Researcher: The target is the UPF0122 protein Dpep_1842 from Dethiosulfovibrio: MDANKLDRRFYIAGLYDLYGPVLTEKQRRIYEMHDLQDLSLSEISDELGISRQGISDQLQRARDRLDELENLLGFFERSAAWDGVYADVLRLVDLERDRLPSDFISEIRAILSEVD

The starting binder is a nanobody: QVQLVESGGGSVQAGGSLRLSCVASGDISRIIGMGWFRQAPGKEREGVAALSVRGDIKYYADSVKGRFTVSLDNAKNTVYLQMNSLKPEDTALYYCAAFAFRPGGDYGNGNSIYWGQGTQVTVSA

Computed backbone of the complex, before any changes:
């Protein structure tokens, strides 16, 4: 598998963490078996009694649904943007550690941990 | 920025074993997966093995299944590749990769991927 396909698979897994509950139970099971557990279409077909084409169709529908939800709602992108901001704040605090009181550093970390 | 430092490459005879390591440093809080790719001379870079930092995604190339094991030590931000039953066909430059979540990133075109410099693995017949 090339790097672009793995990059995409890791991203879709992030969407699944947020939006997975809106998928059907069958779609979640097929997605988890294939993309998370790396089972082949044939292995999933044998386990579930669904044709390989039926598995492929459900898998594509699940991924398309996750993409559609993110295109409409943007929750993953917004959450990631804030995670980046929080990380940047903590990096700046670390760089200036010697010039900052330790109780100030502790208070900033406590505040940032509450936005989780 | 994420820096990746590979180690553990070398020369071994067919049937032997090697263990590769890759330590991630820098802005590592955004890493969502790590793995190993390889490139033999005159060939395209190919995925060997990868996993998510939560451990819910694992990938192995068909050519290495049952012989290679990828693992991650989250406390050390280190991904490992245990390579057993090595074959001459496994000879390649092995790259560590980190898959980072990036706000506004364009996933699927490589913009979210950091690469190490590579470590050479050579398997003699």
């Amino acid at each position: 598998m090339d790097a672009n396909k793995l990059d995409r698979r890791f991203y879709i897994a992030g969407l699944y963490d947020l939006y997975g509950p809106v998928l059907t139970e069958k779609q979640r099971r097929i997605y988890e078996m294939h993309d998370l557990q790396d089972l082949s279409l044939s292995e999933i077909s044998d386990e579930l009694g669904i044709s390989r084409q039926g598995i492929s169709d459900q898998l594509q529908r699940a991924r398309d649904r996750l993409d559609e939800l993110e295109n409409l709602l943007g929750f993953f992108e917004r959450s990631a943007a804030w995670d980046g901001v929080y990380a940047d704040v903590l990096r700046l605090v670390d760089l200036e550690r010697d010039r900052l009181p330790s109780d100030f550093i502790s208070e900033i970390r406590a505040i940032l941990s509450e936005v989780d | 920025q994420v820096q990746l430092v590979e180690s553990g490459g070398g020369s071994v005879q067919a049937g032997g074993s090697l263990r590769l390591s890759c330590v991630a440093s820098g802005d590592i809080s955004r890493i969502i997966g790590m793995g190993w790719f390889r490139q033999a001379p005159g060939k395209e870079r190919e995925g060997v093995a990868a996993l998510s930092v939560r451990g819910d995604i694992k990938y192995y190339a068909d050519s290495v299944k049952g012989r290679f094991t990828v693992s991650l030590d989250n406390a050390k931000n280190t991904v490992y590749l245990q390579m057993n039953s090595l074959k001459p066909e496994d000879t390649a430059l092995y790259y560590c990769a980190a898959f980072a979540f990036r706000p506004g990133g364009d996933y699927g075109n490589g913009n979210s991927i950091y690469w190490g410099q590579g470590t050479q693995v050579t398997v003699s017949a």

Numbering runs sequentially along each chain, without an antibody scheme. What is the site like?

Modeller: It is mostly helical. The binder covers the target's N-terminal stretch, including Leu6, Asp7, Phe10 and Tyr11, and reaches a later helix bearing Phe76 and Ala80. All structures and binding effects here are predicted from modelled interfaces, not measured.

Researcher: The first trial edits binder Leu51 to Phe, in CDR2. How does affinity compare?

Modeller: Predicted affinity is comparable. Either side chain only grazes target Phe10, so the ring adds little and the starting design remains the current lead.

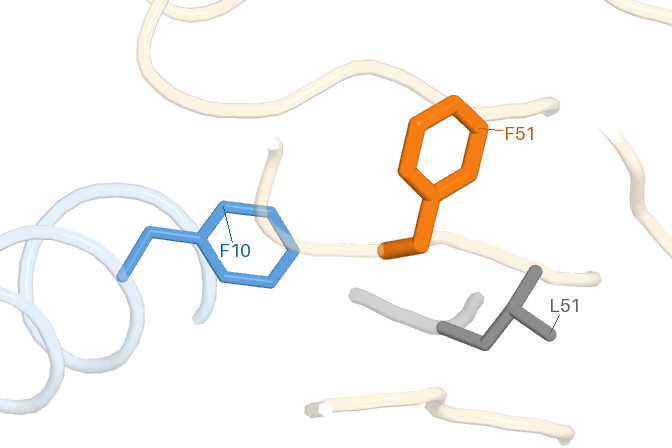
Leu51 to Phe beside target Phe10, with the old side chain gray, the new one orange and the target blue. Dashes in these pictures mark polar contacts in a single prediction; the text follows the consensus of the predictions, so the two can differ.

Researcher: What would you expect from Ile57 to Thr in CDR2 with Phe101 to Trp in CDR3?

Modeller: Probably no change in predicted binding, so neither is kept. Thr57 preserves isoleucine's packing on target Arg9, Phe10, Ala13 and Leu36, while Trp101 trades target Tyr11 for Glu77.

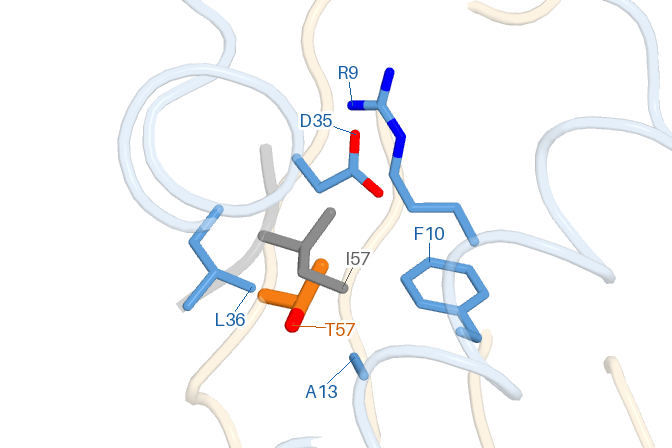
Ile57 to Thr with target Arg9, Phe10, Ala13 and Leu36.

Researcher: Do Ser29 to Gly, Lys58 to Arg and Gly108 to Ala, one in each CDR, leave binding intact?

Modeller: Yes, essentially untouched in the prediction, and the current lead stays. Positions 29 and 58 were marginal contacts. Position 108 loses its backbone hydrogen bond to target Asp7, which appears dispensable.

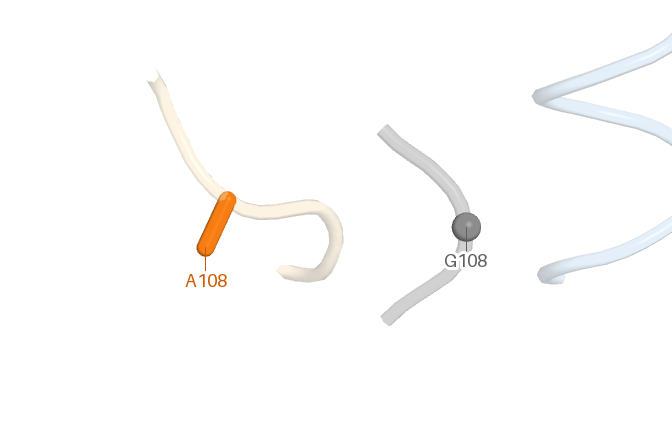
Gly108 to Ala, with no target residue close enough to draw.

Researcher: Which way does affinity move with Gly105 to Asp and Gly108 to Ala in CDR3?

Modeller: Computed affinity stays put, as does the current lead. Position 105 makes no lasting target contact either way, and the bond from 108 to target Asp7 again goes without evident cost.

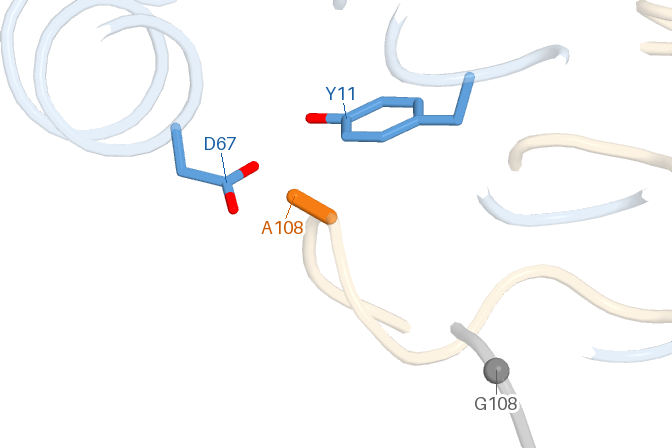
Gly108 to Ala with target Tyr11 and Asp67.

Researcher: Imagine Tyr59 to Ala in CDR2, plus Pro103 to Ile and Ser112 to Tyr in CDR3. How does that compare?

Modeller: Predicted affinity is far lower, with no reliable binding arrangement, so all are dropped. Tyr59 lay against target Met1 and Leu6 and hydrogen-bonded to Met1's backbone, which alanine cannot reproduce. But Pro103 also rested on target Ala80 and Ala81, and Ser112 brushed Asp7, so blame is uncertain.

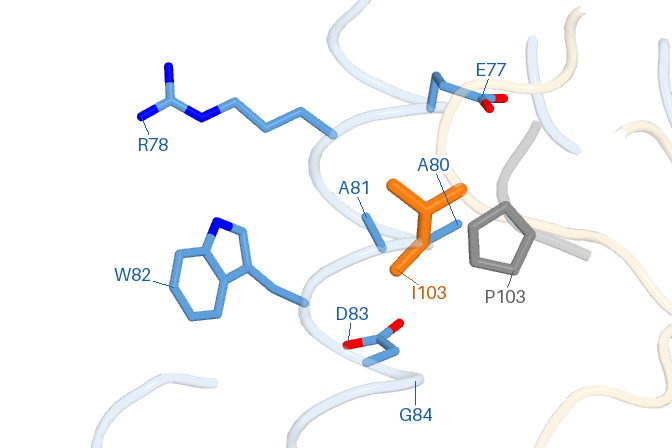
Pro103 to Ile on the earlier pose, with target Ala80 and Ala81.

Researcher: What should Tyr59 to Arg do alone?

Modeller: Weaken predicted binding greatly, and it is discarded. Again the binder finds no dependable placement. Arginine can donate hydrogen bonds, but a flexible, charged chain probably cannot replace the ring against target Met1 and Leu6.

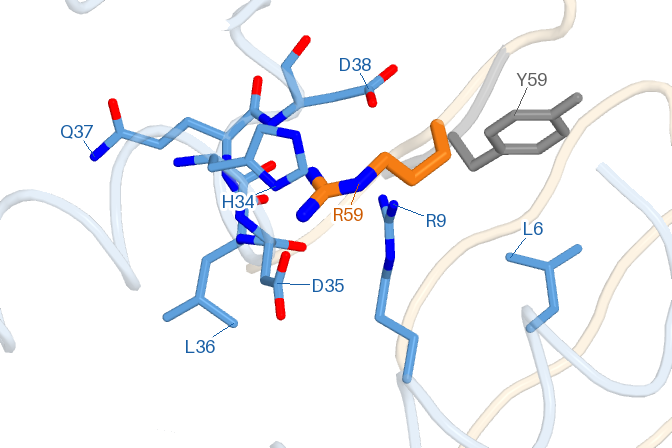
Tyr59 to Arg on the earlier pose, with target Leu6, Arg9 and Asp35.

Researcher: Does binding survive Ile32 to Tyr in CDR1 with Phe101 to Val?

Modeller: Yes, predicted binding improves greatly, making this the current lead. Ile32 packed only on target Phe10; Tyr32 nestles against Phe10, Tyr11 and Phe76 and hydrogen-bonds to Asp7. Val101 keeps target Phe76 and Ala80, exchanging Tyr11 for Glu77. The smaller valine may make room for tyrosine, though the edits' shares cannot be separated.

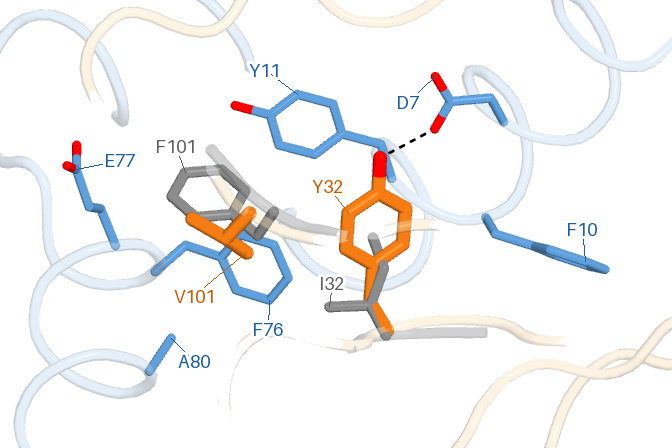
Ile32 to Tyr and Phe101 to Val with target Asp7, Phe10, Tyr11 and Phe76.

Researcher: Where does Val101 to Leu take affinity?

Modeller: Upward in the model, and this becomes the current lead. Leucine gives up target Glu77 and Ala80 but reaches Tyr11 while holding Phe76, plausibly a better nonpolar fit. Binder Arg30 also gains a salt bridge to target Glu77.

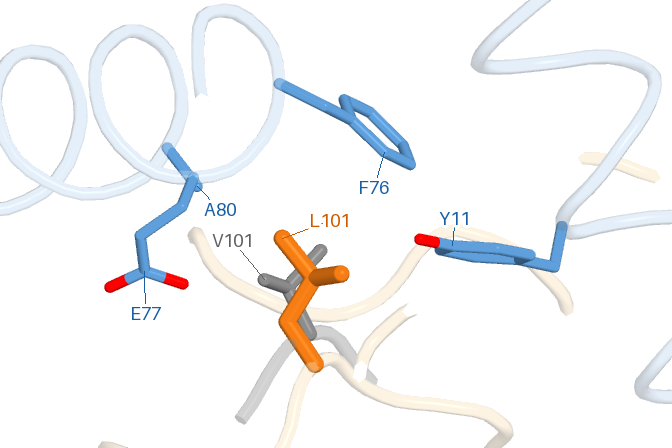
Val101 to Leu with target Tyr11, Phe76, Glu77 and Ala80.

Researcher: How does a version with Ser52 to Tyr and Asp56 to Gly in CDR2, plus Asp106 to Thr in CDR3, compare?

Modeller: Predicted affinity is roughly unchanged, so none is kept. Serine only skimmed target Phe10; Tyr52 covers Phe10, Ala13, Gly14 and Asp17, hydrogen-bonding to the last. Gly56 removes a negative charge near target Asp17, and position 106 stays off the target. Losses, including binder Arg54's packing on that aspartate, may offset the gains.

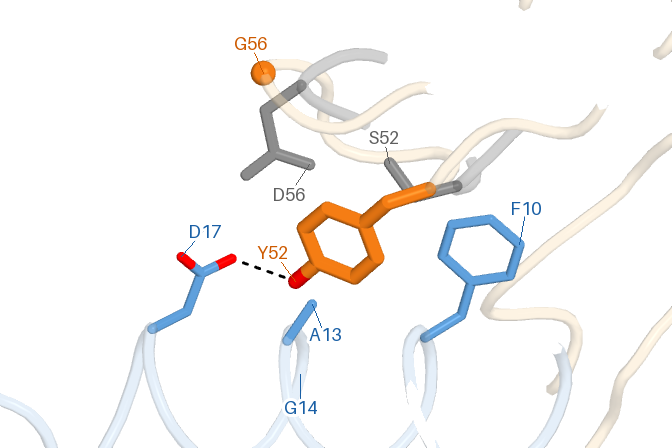
Ser52 to Tyr and Asp56 to Gly with target Phe10, Ala13, Gly14 and Asp17.

Researcher: What do you expect from Ser52 to Tyr with Ile57 to Pro?

Modeller: Probably no shift in modelled binding, and the current lead stands. Tyr52 makes the same contacts, while Pro57 retains target Leu36 but releases Phe10 and Ala13. Tyrosine may simply take over that surface.

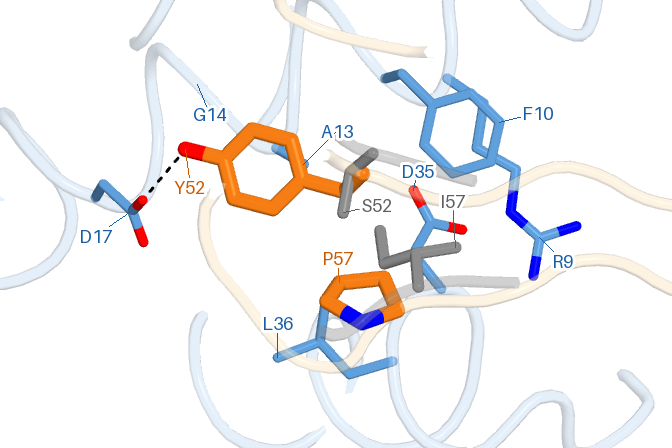
Ser52 to Tyr and Ile57 to Pro with target Phe10, Ala13, Asp17 and Leu36.

Researcher: Do Ser29 to Tyr, Tyr32 to Leu and Leu101 to Ile leave binding intact?

Modeller: No, they impair predicted binding and are set aside. Leu32 still meets the target's three aromatic rings but has no hydroxyl for Asp7. Tyr29 loses serine's hydrogen bonds to the backbone of target Ala80 and Gly84, and Ile101 loses target Tyr11. Any of these could contribute.

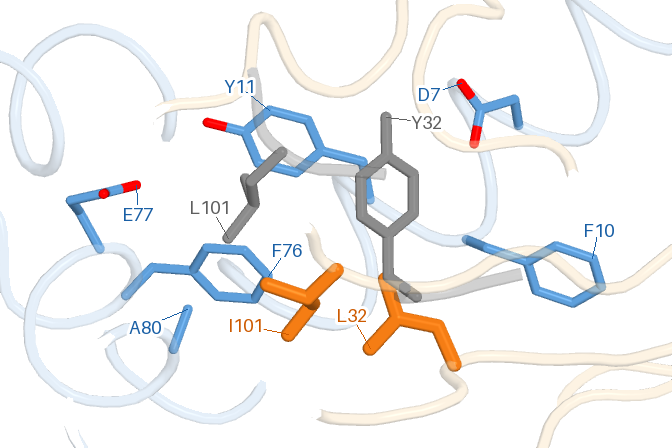
Tyr32 to Leu and Leu101 to Ile with target Asp7, Phe10, Tyr11 and Phe76.

Researcher: Which direction does Ser52 to Tyr alone move affinity?

Modeller: Neither, by prediction, so the current lead remains. Tyrosine again spreads over target Phe10, Ala13, Gly14 and Asp17, while binder Arg54 moves its salt bridge from target Asp17 to Asp83. It looks like an even trade.

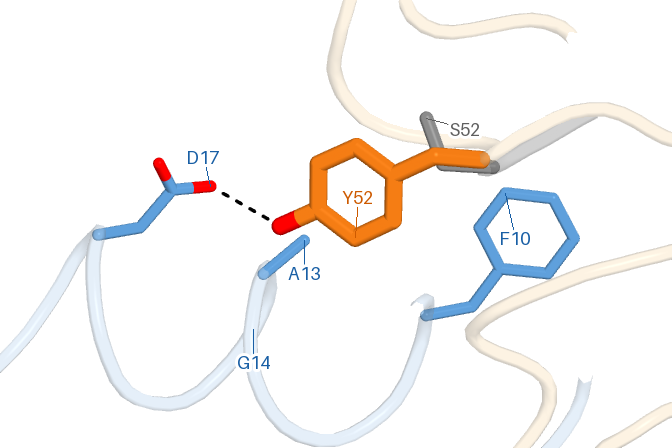
Ser52 to Tyr with target Phe10, Ala13, Gly14 and Asp17.

Researcher: Picture Ser52 to Arg and Leu101 to Phe, with Ile113 to Leu in CDR3. How does affinity compare?

Modeller: It is predicted to be far lower, and the edits are dropped. Arg52 forms a salt bridge with target Asp17, but binder Arg54 loses its own. Phe101 misses target Tyr11, and Leu113 only brushes Ala3, whereas isoleucine packed on Ala3 and Asp7. Poorer CDR3 fit is a plausible, unproven cause.

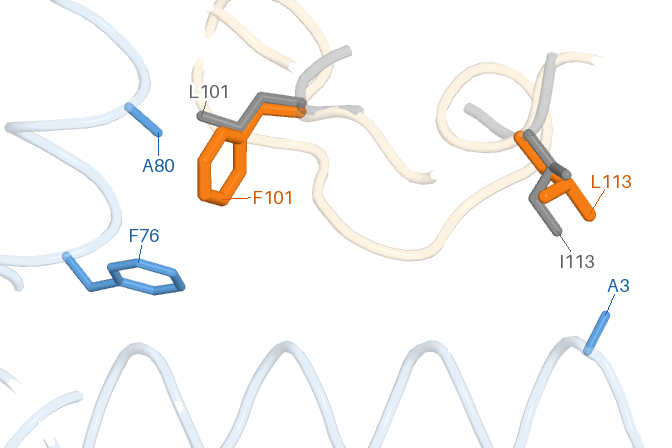
Leu101 to Phe and Ile113 to Leu with target Ala3, Phe76 and Ala80.

Researcher: What should Gly108 to Phe and Ile113 to Lys do?

Modeller: Weaken computed binding sharply, so neither stays. Lys113 keeps isoleucine's contacts and adds a hydrogen bond to target Asn4 and a salt bridge to Asp7. Gly108 skimmed target Arg8, while Phe108 finds no stable partner. These contacts don't explain the drop; burying a charge or straining the loop might.

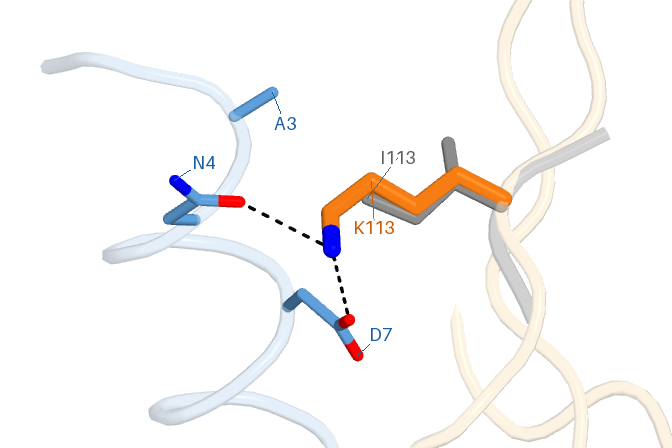
Ile113 to Lys with target Ala3, Asn4 and Asp7.

Researcher: Does binding hold with Ser29 to Asn and Leu101 to Asp?

Modeller: No, predicted binding is much weaker, and both are discarded. Asn29 loses serine's hydrogen bonds to the target backbone. Asp101 gives up leucine's packing on target Tyr11 and Phe76 and brings negative charge near Glu77, which loses its salt bridge to binder Arg30. Both edits may hurt.

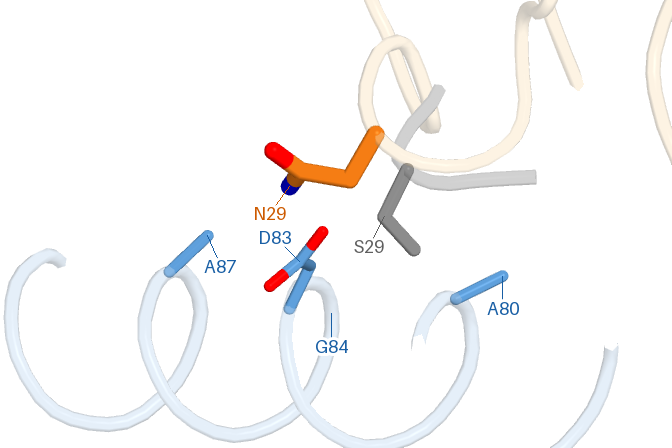
Ser29 to Asn with target Ala80, Asp83 and Gly84.

Researcher: Where does affinity go with Gly33 to Leu in CDR1, Leu101 to Gly and Gly108 to Ala?

Modeller: Steeply downward in the prediction, with no credible docked arrangement, so the current lead stays. Gly101 has no side chain for target Tyr11 and Phe76, and Leu33 may crowd Phe10, which glycine just touched. Ala108 was tolerated earlier, making it less suspect.

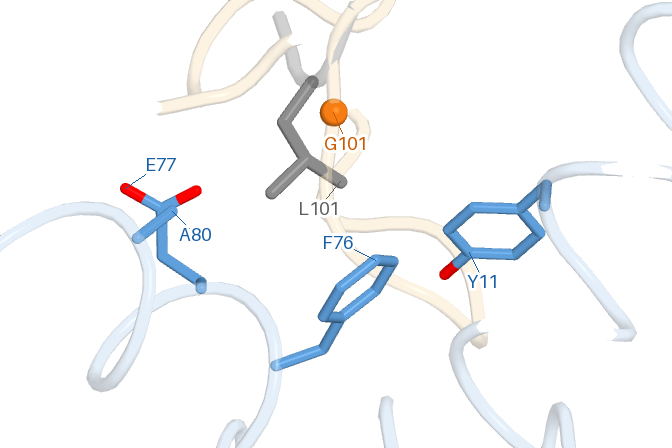
Leu101 to Gly on the earlier pose, with target Tyr11 and Phe76.

Researcher: How does Ser52 to Tyr compare when joined by Asn109 to Ser and Asn111 to Gly in CDR3?

Modeller: Predicted affinity is higher, and this becomes the current lead. Tyr52 makes its familiar contacts, Ser109 stays off the target, and Gly111 only brushes target Asp7 and Tyr11. Binder Tyr107, however, gains packing on target Leu73 and Gly74. Since Tyr52 alone was neutral, one or both CDR3 edits probably matter, perhaps by letting the loop settle differently.

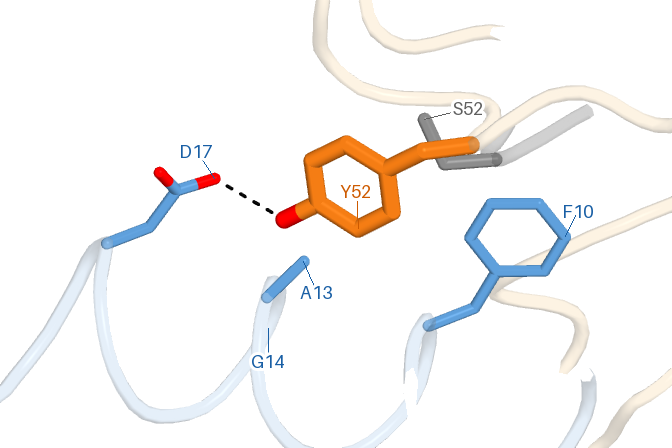
Ser52 to Tyr with target Phe10, Ala13, Gly14 and Asp17.

Researcher: Which design is best overall?

Modeller: That last one, predicted to bind far better than the start. It carries Ile32 to Tyr, Ser52 to Tyr, Phe101 to Leu, Asn109 to Ser and Asn111 to Gly: QVQLVESGGGSVQAGGSLRLSCVASGDISRIYGMGWFRQAPGKEREGVAALYVRGDIKYYADSVKGRFTVSLDNAKNTVYLQMNSLKPEDTALYYCAAFALRPGGDYGSGGSIYWGQGTQVTVSA

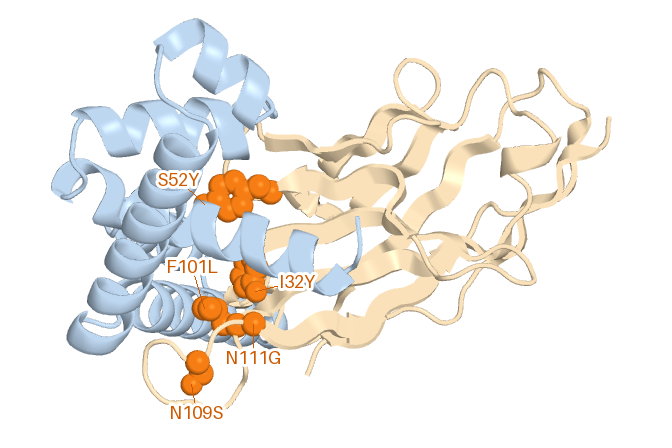
The final complex, target pale blue and binder pale orange, with changed side chains as orange spheres.

Researcher: What does this target want from a binder?

Modeller: The predictions favor covering its Phe10, Tyr11 and Phe76 with binder Tyr32, whose hydroxyl reaches target Asp7, and a medium-sized nonpolar Leu101. They favor keeping Tyr59 against target Met1 and Leu6. Binder Phe37, Phe99, Ile113 and Trp115 supply further packing along that first helix, though only position 113 was varied. Around the edge, small polar Ser29 bonds to the target backbone, Arg30 pairs with target Glu77, and Tyr107 lies along the later helix. Tyr52 fits, but gains nothing alone.

The predictions argue against replacing Tyr59 and, less certainly because edits came together, against stripping or charging position 101, changing Ser29 to something larger or replacing Ile113. An added salt bridge is not enough to expect tighter binding.